Antibody Fv designs against Clostridial ferrous iron transport protein A

The target is ferrous iron transport protein A from Clostridia: MRHIEKECTLNRLANGESGVVERIELTGRTKRRLIEMGITPGTQVYVRKRAPLGDPIEIMLRGYTLTIRGEDAMHIHVKGGDR

The starting Fv, numbered sequentially along each chain: VH: EVQLVQSGAEVKKPGASVKVSCKASGYTSDEYGIYWVRQAPGQGLEWIGEILPLLGKTNFNEKFKSRATLTVDTSTSTAYLELSSLRSEDTAVYYCARGSVFEYWGQGTLVTVSS VL: DIQMTQSPSSLSASVGDRVTITCKASQNIFNLLAWFQQKPGKAPKGLIRSAKTLLSGVPSRFSGSGSGTDFTLTISSLQPEDFATYYCQQNVNLPGTFGQGTKVEIK

All structures and effects on binding described here come from computation, not experiment.

The first design pairs heavy Glu50Pro with light Ser50Val and ranks worse than the start, which remains the baseline. Heavy Glu50 only grazes target Arg62, and proline makes no lasting contact. Light Ser50 hydrogen-bonds to target Ser18 and Gln44, which valine cannot do without a hydroxyl. Either swap could be responsible.

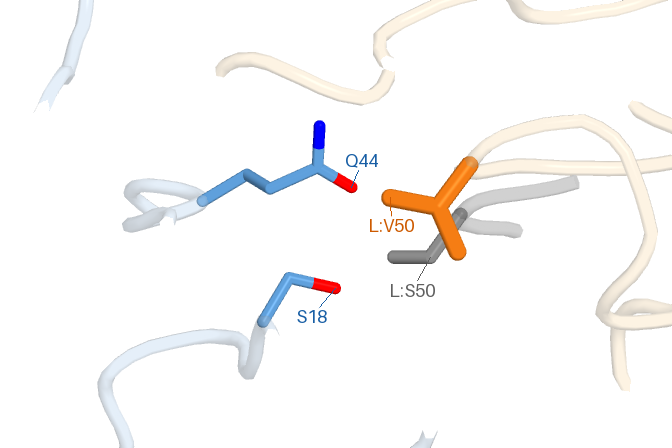
Light Ser50Val near target Ser18 and Gln44, with the old side chain gray, the new one orange and target residues blue. Dashes in these pictures mark polar contacts in a single prediction; the text counts only contacts that most of the models share.

Light Lys52Ser gives a far poorer predicted binder and is dropped. The complex can no longer be modelled reliably, which the lysine's faint contact with target Arg83 does not explain.

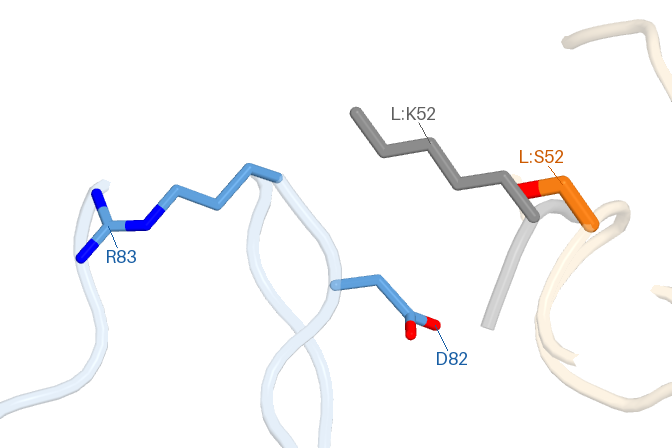
Light Lys52Ser near target Asp82 and Arg83.

With heavy Leu54Phe and light Leu55Gln, predicted binding is weaker, so neither is kept. Heavy Leu54 rests against target Ile35 and Thr40, while the bulkier ring retains only Ile35. The light swap gives up a marginal contact with target Glu5.

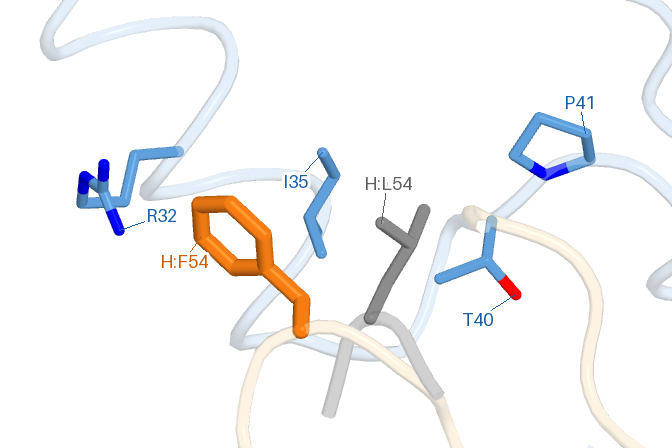
Heavy Leu54Phe among target Arg32, Ile35, Thr40 and Pro41.

Heavy Leu55Ile ranks better and becomes the baseline. Both isomers lie against Ile35 and Glu36 on the target's helix. The gains appear elsewhere, as heavy Tyr35 hydrogen-bonds to target Arg62 and light Leu94 settles against it, so the altered branching may reseat the Fv a little.

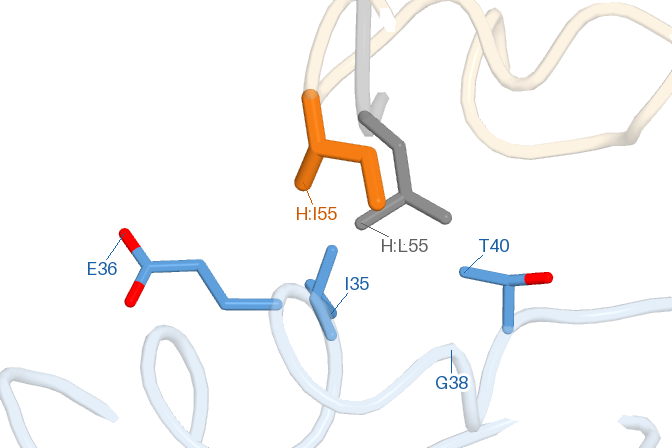
Heavy Leu55Ile beside target Ile35, Glu36, Gly38 and Thr40.

Light Leu55Gln alone leaves predicted binding about the same and is not adopted. Only fleeting contacts with target His3 and Glu5 disappear. This suggests that heavy Leu54Phe caused the earlier decline.

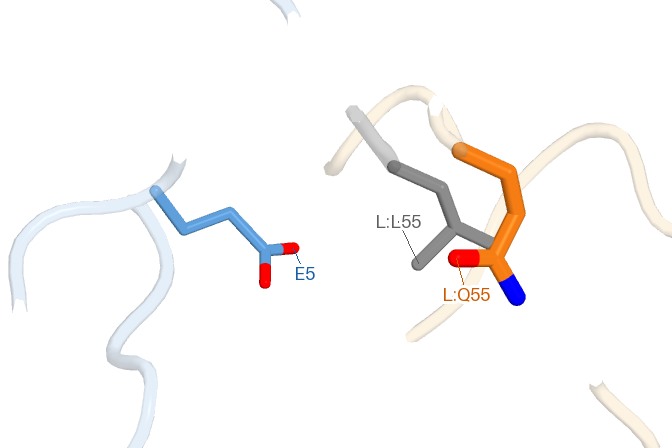
Light Leu55Gln near target Glu5.

Heavy Val101Trp with light Arg49His is predicted to bind far more weakly, and the baseline stands. Heavy Val101 sits against target Val20 and Gln44. Light Arg49, a framework residue, forms a salt bridge with target Glu5 and hydrogen-bonds to Ser18 and the Lys79 backbone. Tryptophan may be too large, or histidine too short and weakly charged, but the new complex is too uncertain to tell.

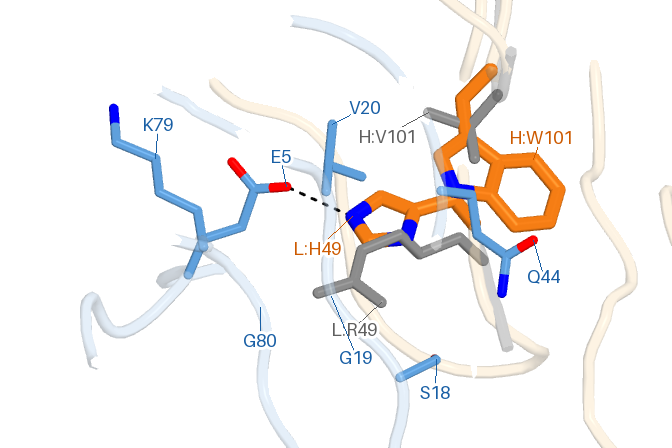
Light Arg49His and heavy Val101Trp near target Glu5, Ser18, Val20, Gln44 and Lys79.

Heavy Gly33Tyr with light Val92Ala is a better predicted binder, and both carry forward. Glycine in CDR-H1 hardly reaches target Pro41, whereas tyrosine lies against Thr40 and Arg62, plausibly filling empty space. Light position 92 stays at the fringe, near target Met60 and Gly63. Elsewhere, heavy Lys57 gains a hydrogen bond to the target's Glu36 backbone, and light Arg49 loses its salt bridge. The contacts point to the tyrosine, though its effect is not isolated.

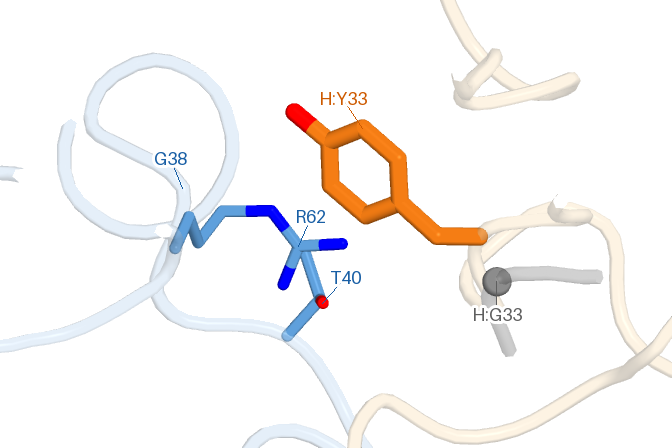
Heavy Gly33Tyr beside target Gly38, Thr40 and Arg62.

On this baseline, light Lys52Ser ranks about the same and is set aside. The lysine has no persistent contact here, and serine only brushes target Arg83. The earlier collapse therefore seems not to reflect a general need for lysine.

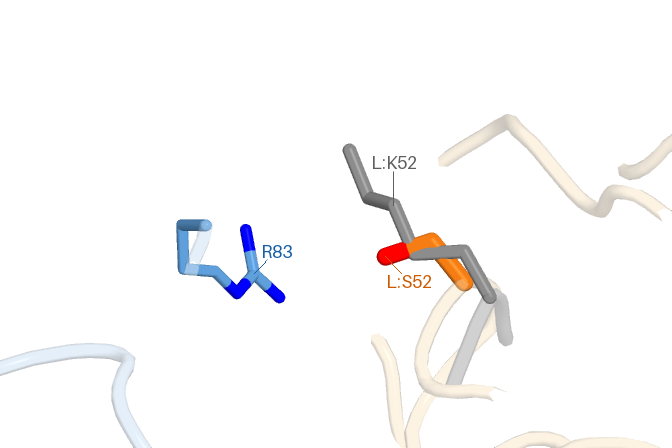
Light Lys52Ser near target Arg83.

Predicted binding is weaker with light Ser50Ile and light Thr53His, and both are discarded. Isoleucine spreads over target Ser18, Gly19, Val20 and Gly80, but of serine's hydrogen bonding only a link to Gln44 remains, made through the binder's backbone. Histidine trades threonine's hydrogen bond to target Asp82 for contact with Glu5 and Gly80. Added bulk seems a poor substitute for hydroxyls on this polar edge.

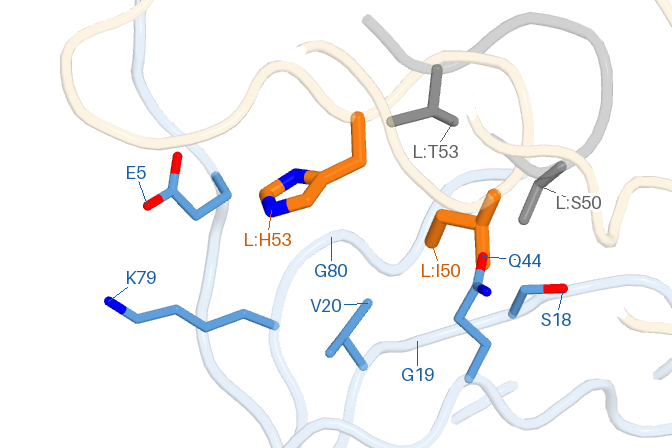
Light Ser50Ile and Thr53His near target Glu5, Ser18, Val20, Gln44 and Gly80.

Heavy Glu31Leu with heavy Ser100Asn makes little difference to predicted binding, so the baseline holds. Leucine loses the salt bridge to target Lys31 but still covers Ile35 and Pro41. In CDR-H3, asparagine keeps serine's main-chain hydrogen bond with target Gly42 and its bond to the Gln44 backbone, so either small polar residue appears to serve.

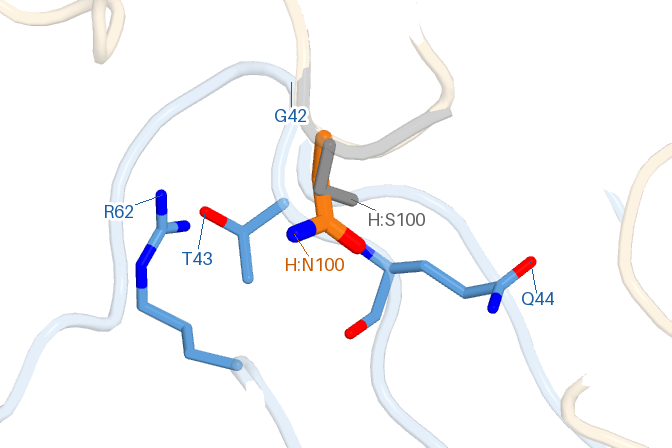
Heavy Ser100Asn beside target Gly42, Thr43, Gln44 and Arg62.

The design carrying heavy Tyr32Phe and light Ser50Asn ranks level with the baseline and is not kept. Phenylalanine stays on target Pro41 but leaves Gly42. Unlike valine or isoleucine, asparagine preserves the hydrogen bond to target Ser18, although the one to Gln44 goes.

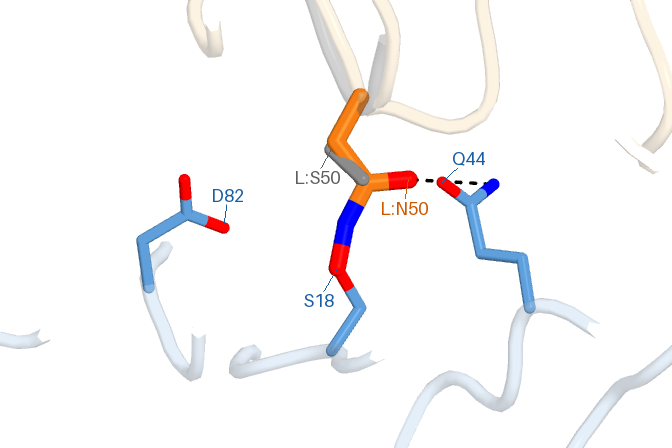
Light Ser50Asn near target Ser18, Gln44 and Asp82.

Light Phe30Tyr is predicted to bind about as tightly, and phenylalanine stays. Both rings lie across target Tyr46, Arg48 and Met60. The added hydroxyl bonds to Arg48 without evident benefit, perhaps because it merely replaces water.

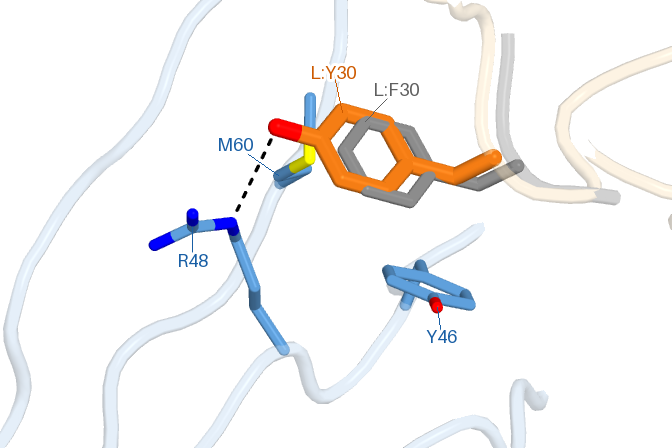
Light Phe30Tyr against target Tyr46, Arg48 and Met60.

Predicted binding is stronger with heavy Glu50Asp and heavy Ile55Leu, which form the new baseline. The shorter acid keeps the salt bridge that glutamate now makes with target Arg62. The restored leucine touches target Arg32 as well as Glu36, where isoleucine now reaches only Glu36. The credit cannot be divided, but since isoleucine ranked better earlier, the preference here may depend on neighboring residues.

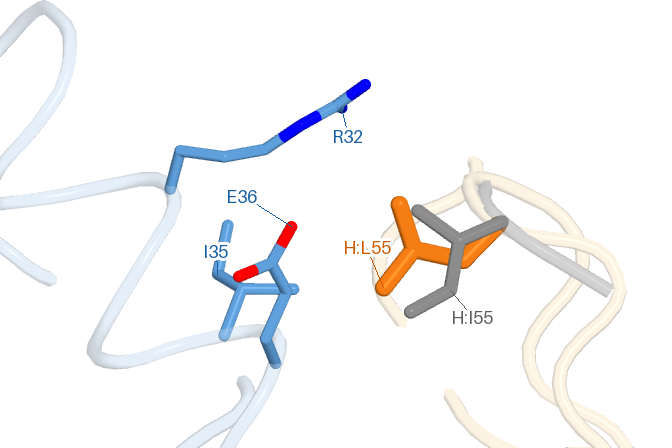
Heavy Ile55Leu beside target Arg32, Ile35 and Glu36.

Heavy Tyr33Gln with heavy Asp50Glu ranks far worse and is dropped. Glutamine hydrogen-bonds to target Arg62 and the salt bridge survives, but the contact with Thr40 is lost, as is heavy Tyr35's bond to Arg62. A flexible amide probably cannot replace the ring's broad surface, though the longer acid may also contribute.

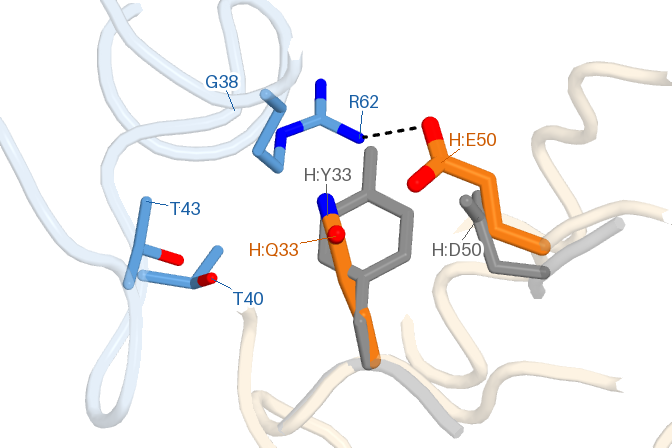
Heavy Tyr33Gln and Asp50Glu near target Gly38, Thr40, Thr43 and Arg62.

Combining heavy Tyr33Gln with light Ser50Val gives a far poorer predicted binder, leaving the baseline unchanged. Target Thr40 again loses its contact with position 33, and heavy Tyr35 again releases Arg62. Valine also forfeits the bonds to target Ser18 and Gln44. Removal of the tyrosine, shared with the previous design, is the likeliest common cause.

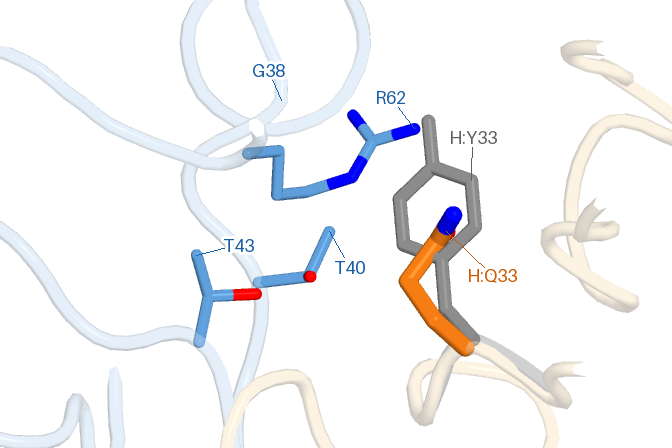
Heavy Tyr33Gln near target Gly38, Thr40, Thr43 and Arg62.

Heavy Glu31Thr with light Asn31Thr ranks about the same and is not carried forward. The heavy threonine keeps target Pro41 but loses Lys31 and Ile35, and the light threonine gives up a hydrogen bond to the target's Gly16 backbone. These contacts appear dispensable.

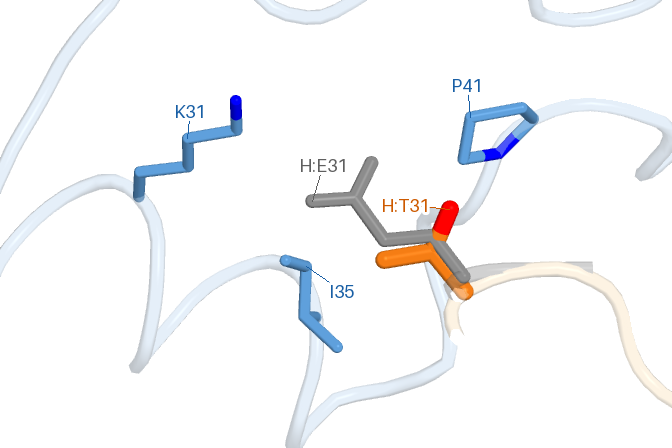
Heavy Glu31Thr near target Lys31, Ile35 and Pro41.

With heavy Glu31Asp and heavy Ser100Tyr, the Fv is predicted to bind more weakly, and both are rejected. Aspartate keeps only target Pro41, much as the tolerated threonine did, so suspicion falls on the tyrosine. It retains the main-chain bond with target Gly42 but loses the bond to the Gln44 backbone, and neighboring heavy Val101 comes away from Gln44.

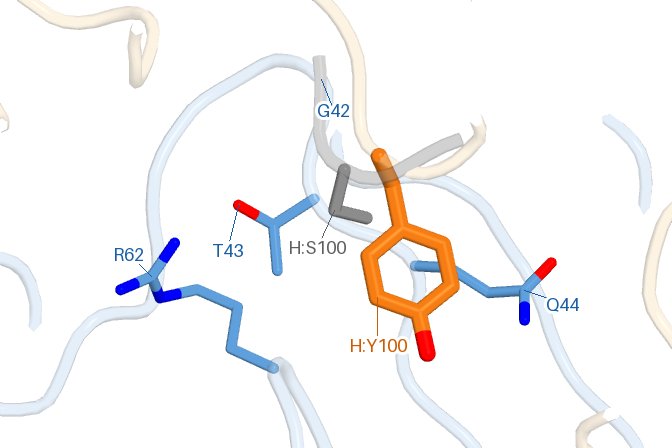
Heavy Ser100Tyr beside target Gly42, Thr43, Gln44 and Arg62.

Heavy Leu52Phe with light Lys52Glu ranks worse, and the baseline stands. Phenylalanine extends from target Thr40 to Ile35, while heavy Glu31 and Leu54 lose Ile35, which suggests crowding. The light glutamate gains a salt bridge with target Arg83 but loses the hydrogen bonds to Arg2 and the Arg83 backbone. Neither effect is isolated.

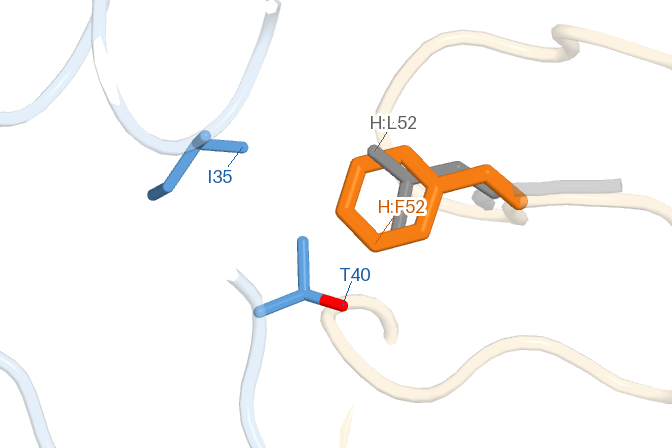
Heavy Leu52Phe beside target Ile35 and Thr40.

The best design carries heavy Gly33Tyr, heavy Glu50Asp and light Val92Ala. It is a far better predicted binder than the start, with a confidently modelled interface: VH: EVQLVQSGAEVKKPGASVKVSCKASGYTSDEYYIYWVRQAPGQGLEWIGDILPLLGKTNFNEKFKSRATLTVDTSTSTAYLELSSLRSEDTAVYYCARGSVFEYWGQGTLVTVSS VL: DIQMTQSPSSLSASVGDRVTITCKASQNIFNLLAWFQQKPGKAPKGLIRSAKTLLSGVPSRFSGSGSGTDFTLTISSLQPEDFATYYCQQNANLPGTFGQGTKVEIK

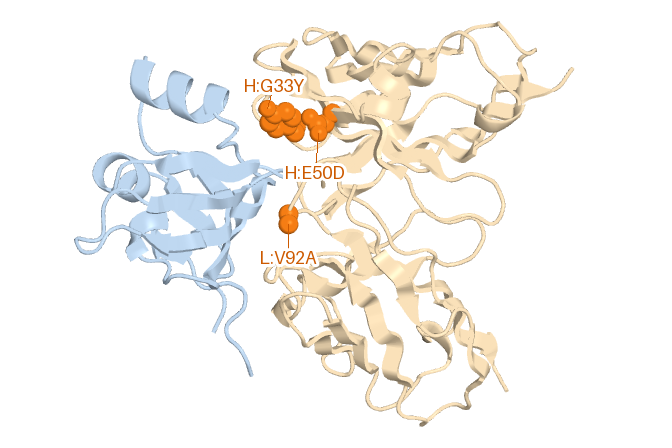
The whole final complex, with the target pale blue, the binder pale orange and side chains that differ from the start as orange spheres.

The predictions favor a binder that surrounds target Arg62, with tyrosine at heavy 33 reaching across to Thr40, heavy Tyr35 supplying a hydrogen bond, and an acid at heavy 50, aspartate in the best design. Along target Thr40 and the helix bearing Ile35 and Glu36, they favor aliphatic side chains at heavy 52, 54 and 55.

Target Gly42 and Gln44 suit a small polar residue at heavy 100, with valine beside it at 101. Target Ser18 and Gln44 suit a small hydrogen-bonding residue at light 50, supported by light Arg49, while light Thr53 meets target Asp82. Either phenylalanine or tyrosine at light 30 covers target Tyr46, Arg48 and Met60, and position 31 of both chains appears fairly tolerant.

The predictions disfavor removing the ring at heavy 33, placing aromatics at heavy 52, 54, 100 or 101, and making light 50 hydrophobic, although all of these were tested only alongside another swap. An extra hydrogen bond or salt bridge at the rim is not by itself enough to strengthen predicted binding.